Client: How does a nanobody grip a site where tyrosines and aliphatic side chains lie among charged groups that favor water? My target is a bacterial HEPN domain-containing protein.

Target: MWLLMNNREKYEYWLDIAEYDLETARANYGSNRYLYVVFMCQQAVEKIVKGLHVLYIGEEADRTHNIARVFNKIFNKEENSKIIIDKEFDNKAKEYMDFFGELLYYYIAERYPSYKEKLSTVISKDKAKSVLDKSEEVFVWLKSLSQYKG

Starting nanobody: EVQLLESGGGEVQPGGSLRLSCAASGFTLSKGILSWYRQAPGKQREWVSTIYYKELAAYAESVKGRFTISRDNAKNTLYLQMSSLRAEDTAVYYCATERLEADDDEDRLKVYWGQGTLVTVKP

Structure prediction before any mutation:
Amino acid sequence: MWLLMNNREKYEYWLDIAEYDLETARANYGSNRYLYVVFMCQQAVEKIVKGLHVLYIGEEADRTHNIARVFNKIFNKEENSKIIIDKEFDNKAKEYMDFFGELLYYYIAERYPSYKEKLSTVISKDKAKSVLDKSEEVFVWLKSLSQYKG
Amino acid sequence: EVQLLESGGGEVQPGGSLRLSCAASGFTLSKGILSWYRQAPGKQREWVSTIYYKELAAYAESVKGRFTISRDNAKNTLYLQMSSLRAEDTAVYYCATERLEADDDEDRLKVYWGQGTLVTVKP
Repeated sequence: MWLLMNNREKYEYWLDIAEYDLETARANYGSNRYLYVVFMCQQAVEKIVKGLHVLYIGEEADRTHNIARVFNKIFNKEENSKIIIDKEFDNKAKEYMDFFGELLYYYIAERYPSYKEKLSTVISKDKAKSVLDKSEEVFVWLKSLSQYKG
Repeated sequence: EVQLLESGGGEVQPGGSLRLSCAASGFTLSKGILSWYRQAPGKQREWVSTIYYKELAAYAESVKGRFTISRDNAKNTLYLQMSSLRAEDTAVYYCATERLEADDDEDRLKVYWGQGTLVTVKP
């Protein structure tokens, strides 16, 4: 199945599983499982960015959890044919690159049990909500970027 | 080469305050999860505090409310502000950091340690 899919179809597959992860983040918020909210947000954003990588580059992204690195590879003019570059895109990209860095912290902490235990004591309801809201905003923006690949 | 250099240790009376510093070279502290550990004579090294993104921090129960971890990314320096010091806080304090950079196809989260700085709280 996968080998027969074109790049747009592969992006749609990545998008589908990314949307499932974002729904999972919402469910975890409703169940007061705040550490898993931020982790599932990381997973959702990573997946849609990897989907965009397949769409724009035509290859699967590297096995990395550094969302910022994958994003930069897609929208680096030297590695991509044509990208709409204007003030609005540049401002959004700059803002959300900082958030991608934050999400990497949550992935790294989840991977190491000692850091996971410590992090779980400081991810409050308010922090989880903030991360979820920002992830929703970023996700809508990332999804909109699929329309510039003709 | 990554190097971490602690400073600010010394002798202090019970109830006193100290600020420990950890200057980094060869590594950008904003790219790591940063921690303080301590080791009292004859005891195993124990976790004290960790700082994550910006000011999100966690503390061991024994130091909560008395210690504050922070960092200054412009100075590439990690801090531990200690107050209300007690005899049981006597230890060598170590800073630790991890690299977030690089391809994560393998587990590249590595811990780098400083040499330590001695804090002695007088009886």

Consultant: It has to cover nonpolar surface while leaving polar groups satisfied. All structures here, and all verdicts on whether binding rises, falls or holds, are computed rather than measured. Each candidate is compared with the parent, the best design so far.

Client: What does Y53F+E98V do to the binder?

Consultant: It is predicted to bind far better and becomes the parent. In CDR2, F53 keeps touching target E102 and Y105 but loses the hydrogen bond to target D98. In CDR3, V98 trades a hydrogen bond to target Y115 for nonpolar contact with target I108, Y112 and Y115. The binder shifts, and its S35 and Y37 now hydrogen-bond to that Y115. This comparison alone cannot apportion the credit.

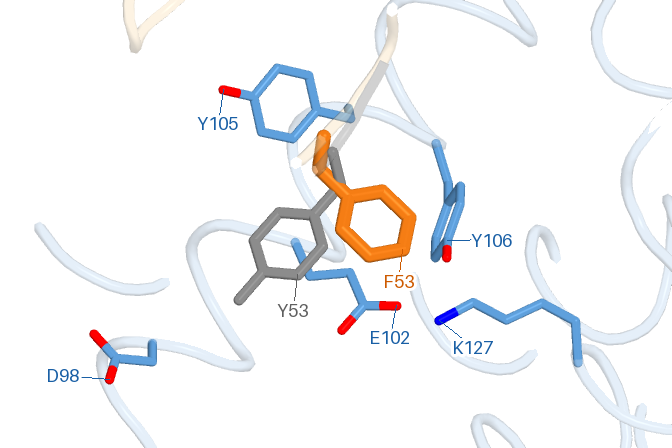
Y53F near target D98, E102 and Y105, with the old side chain gray, the new one orange and target residues blue. The close-ups each come from a single predicted structure, whose polar contacts are dashed; some don't hold up in repeat predictions, and the text doesn't count them.

Client: And L100I?

Consultant: It ranks lower. This CDR3 leucine lies against target H65, Y107 and I108; isoleucine exchanges H65 for target L104. Both are hydrophobic, so the branching probably matters.

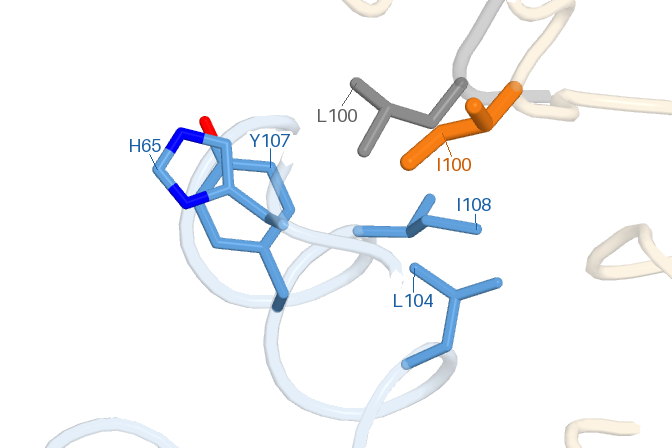
L100I beside target H65, L104, Y107 and I108.

Client: How does F53M+D107L fare?

Consultant: It is expected to reduce affinity sharply, and no reliable binding mode emerges. The binder gives up the ring against target E102 and Y105, plus a CDR3 aspartate that hydrogen-bonds to target T64 and the H65 backbone. Either loss could be responsible.

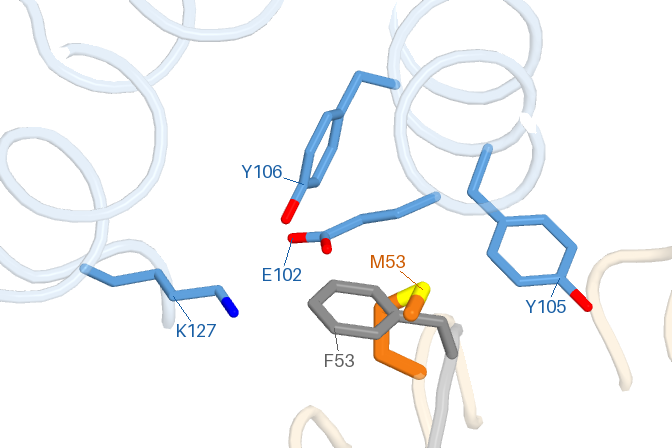
F53M near target E102 and Y105.

Client: What about S35L+Y52V?

Consultant: It ranks far lower, with no dependable placement. Binder S35 hydrogen-bonds to target Y115, while binder Y52 rests on target A109, Y115 and L119 and bonds to the backbone of the latter two. Neither aliphatic replacement can supply such bonds.

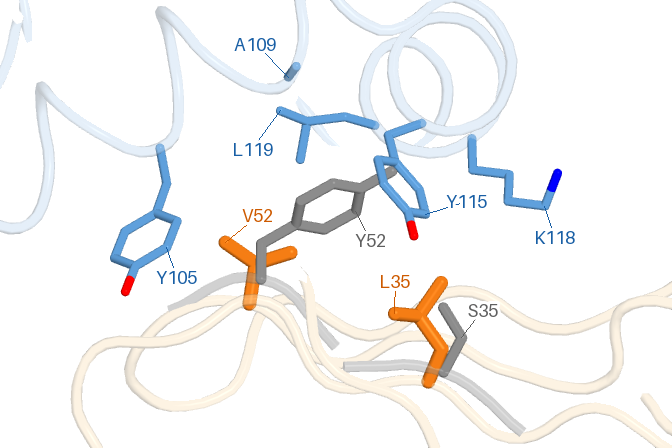
S35L+Y52V near target A109, Y115 and L119.

Client: Does L109Q change anything?

Consultant: Predicted binding is about the same, and the parent stays. The CDR3 leucine touches target I108, R111 and Y112, whereas glutamine only grazes Y112. Binder S35 and Y37 also lose their bonds to target Y115, which suggests that these contacts are dispensable.

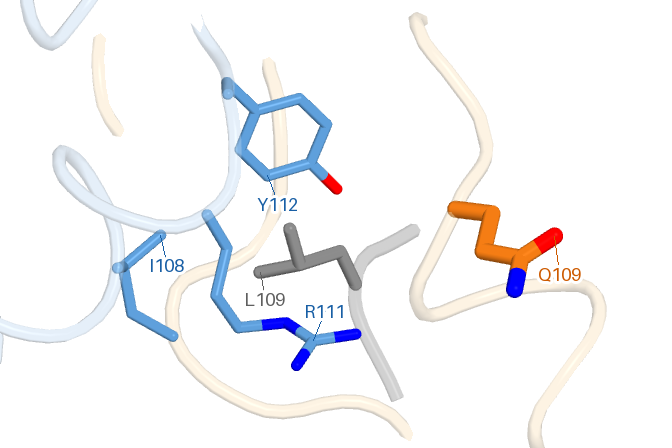
L109Q beside target I108, R111 and Y112.

Client: And Y52T?

Consultant: It is predicted to impair binding severely, leaving the complex uncertain. Threonine retains a hydroxyl but is presumably too short to reach the backbone of target Y115 and L119, or to fill the ring's space.

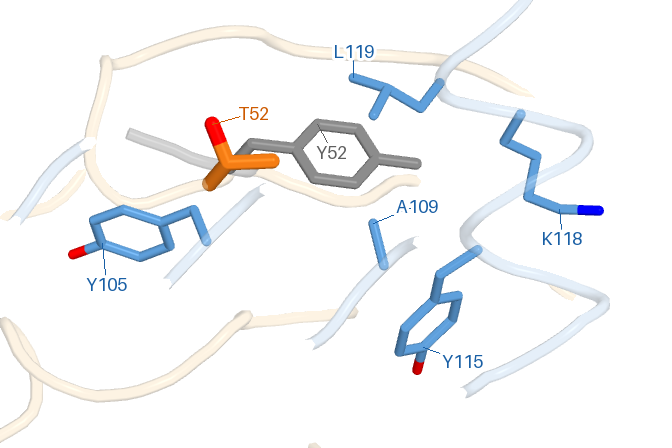
Y52T, overlaid on the parent's pose, near target A109, Y115 and L119.

Client: What happens with F53Y?

Consultant: It is predicted to improve binding and is carried forward. The restored hydroxyl hydrogen-bonds to target D98, while the ring stays on target E102 and Y105. Binder K31 gains contact with target L104, and binder L56 with target Y106 and I123. Only E98V now separates the parent from the start, so it accounts for the earlier gain, probably because valine suits a nonpolar patch better than a carboxylate does.

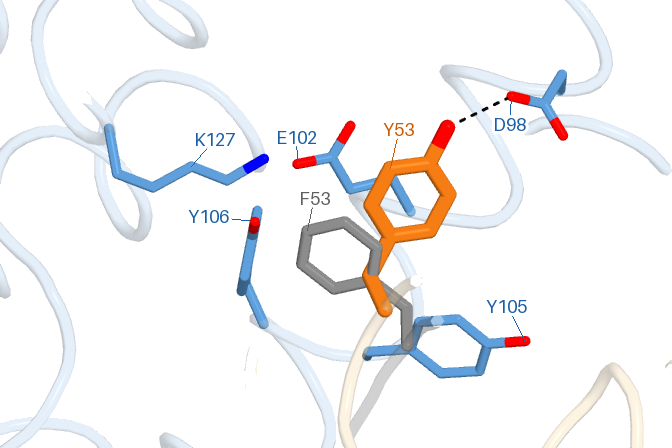
F53Y near target D98, E102 and Y105.

Client: How about S35K+V111E?

Consultant: It is predicted to bind far worse. Binder K35 keeps serine's bond to target Y115, and binder E111 sits against target Y112, which valine only brushes. Binder Y37, K31 and L56 lose contacts. Partly burying new charges may be the cost, though their effects cannot be separated.

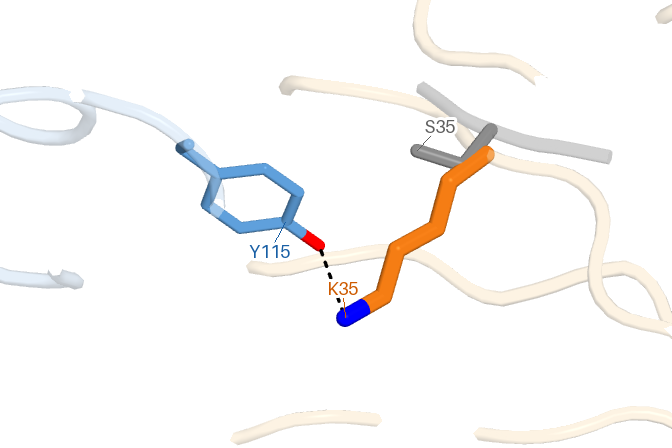
S35K beside target Y115.

Client: And A58L+V98F?

Consultant: It ranks far lower and yields no trustworthy pose. Binder A58 skims target K118 and V122, while binder V98 already nestles against target I108, Y112 and Y115. Added bulk at either position may crowd the interface.

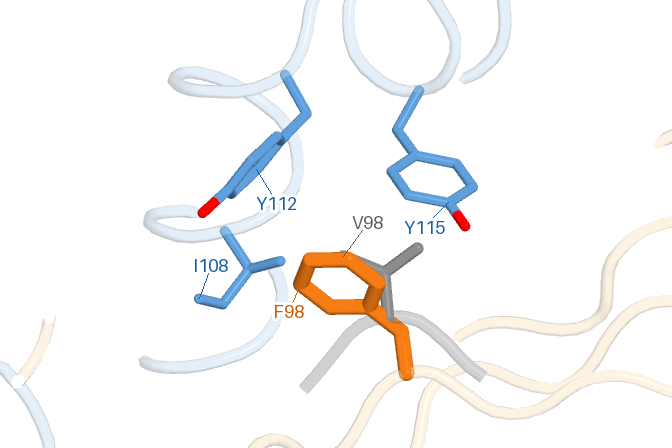
V98F beside target I108, Y112 and Y115.

Client: What does A57D do?

Consultant: It is expected to reduce affinity. Either CDR2 residue scarcely reaches target V122. Binder Y52 gains target K118 and binder K31 loses target L104, but the contacts offer no clear explanation.

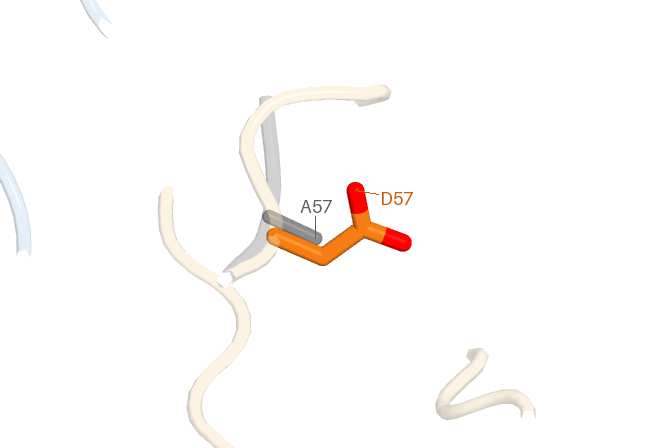
A57D, with no target residue close enough to draw.

Client: What about T50A+Y52R?

Consultant: It is predicted to weaken binding greatly, with no convincing arrangement. Binder T50 has only marginal contact with target Y115 and K118. Losing binder Y52's ring and backbone bonds is the likelier cause, given Y52T, although this pair does not isolate it.

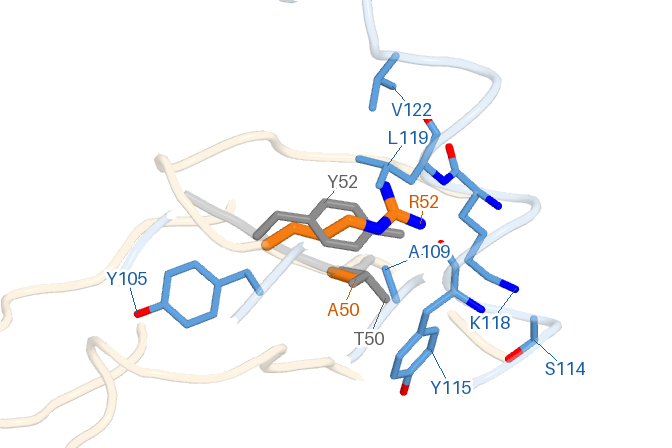
T50A+Y52R, overlaid on the parent's pose, near target Y115, K118 and L119.

Client: And I33W?

Consultant: It is predicted to bind far worse and cannot be placed reliably. This CDR1 isoleucine fits among target Y105, I108, A109 and Y115, where an indole is probably too large.

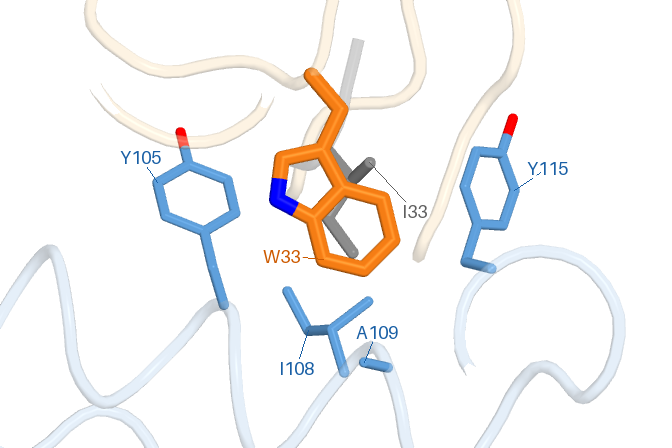
I33W among target Y105, I108, A109 and Y115.

Client: How does T50Y compare?

Consultant: It ranks lower. Tyrosine reaches further than threonine, hydrogen-bonding to target S114 and leaning on target Y115 and K118. However, the binder shifts, gaining some contacts while losing others at its K31, S35 and Y37. The local gain may come at the expense of overall fit.

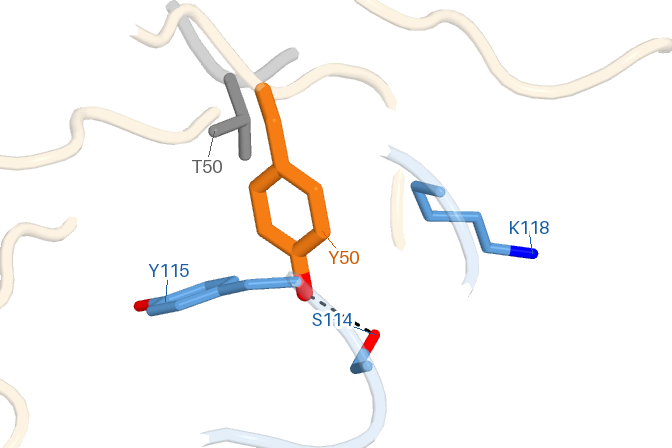
T50Y beside target S114, Y115 and K118.

Client: What of L100I+E106A?

Consultant: It is predicted to impair binding greatly. Binder I100 loses target H65 and Y107 while gaining target Y105. Binder A106 replaces a salt bridge to target R63 with a backbone hydrogen bond to target Y112. L100I alone costs less on an earlier parent, so the missing salt bridge plausibly adds to the penalty.

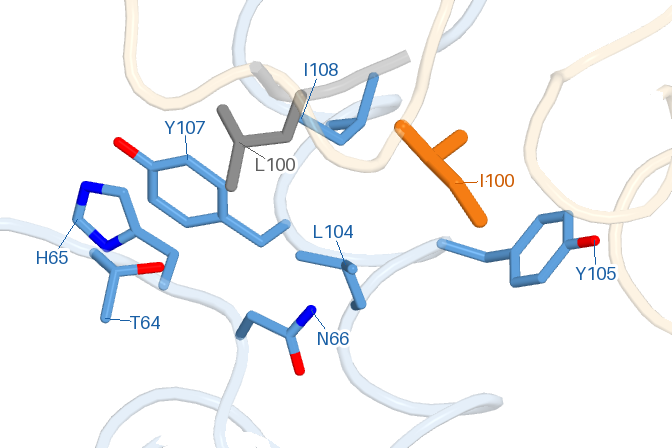
L100I near target H65, L104, Y105, Y107 and I108.

Client: And G32L?

Consultant: It ranks far lower. The CDR1 glycine lightly touches target Y105 and I108; leucine merely brushes Y105, and binder K31, S35 and Y37 lose contacts. That hardly explains so large a drop, but the loop may need glycine's backbone freedom.

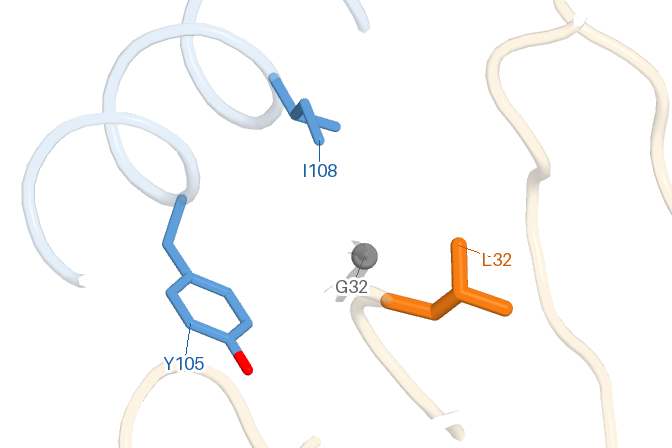
G32L near target Y105 and I108.

Client: What does D105Y do?

Consultant: It is predicted to weaken binding. The CDR3 aspartate sits just within reach of target R63, whereas tyrosine finds no lasting partner, and binder V98 loses target I108. Lost charge attraction may contribute.

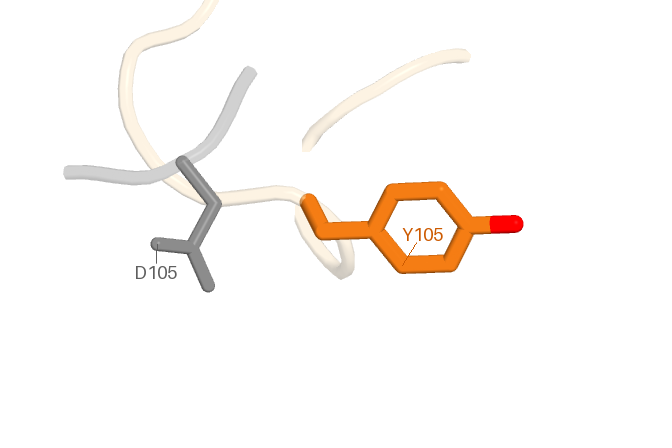
D105Y, with the parent overlaid on the new pose and no target residue close enough to draw.

Client: How about A102F?

Consultant: It is expected to enhance affinity and becomes the parent. The CDR3 alanine hardly reaches target R69, while phenylalanine lies against target D62, R63, T64 and R69. Its ring probably covers the nonpolar portions of these polar residues.

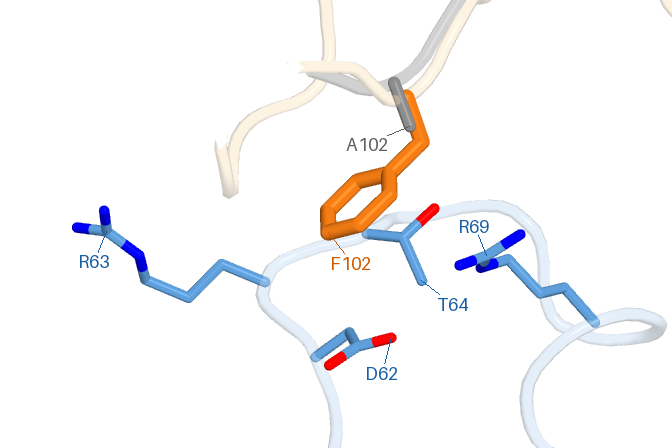
A102F beside target D62, R63, T64 and R69.

Client: Which candidate ranks highest overall?

Consultant: The one carrying E98V+A102F. It is predicted to bind far better than the start, with a confidently modelled interface.

Its sequence: EVQLLESGGGEVQPGGSLRLSCAASGFTLSKGILSWYRQAPGKQREWVSTIYYKELAAYAESVKGRFTISRDNAKNTLYLQMSSLRAEDTAVYYCATVRLEFDDDEDRLKVYWGQGTLVTVKP

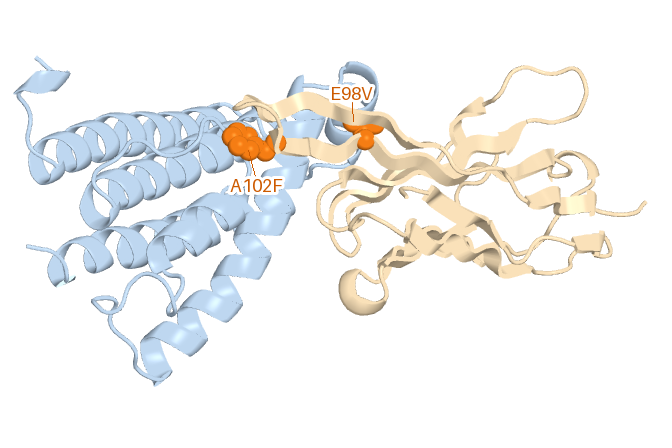
The whole complex, with the target pale blue, the binder pale orange and the E98V+A102F side chains as orange spheres.

Client: So what does this target want from a binder?

Consultant: The predictions favor aliphatic binder residues I33, V98 and L100 around target I108. They favor tyrosine at binder 52, reaching the backbone of target Y115 and L119, and at binder 53, reaching target D98. Toward the target loop from D62 to H65, they favor phenylalanine at binder 102 and retaining binder D105, E106 and D107, though the evidence for the last two comes from paired substitutions. Binder 109 tolerates glutamine.

They disfavor enlarging binder G32, I33 or T50, replacing its Y52, putting isoleucine at its position 100, and placing an acid at its position 57 or 98. New contacts appear to help when they preserve the existing fit.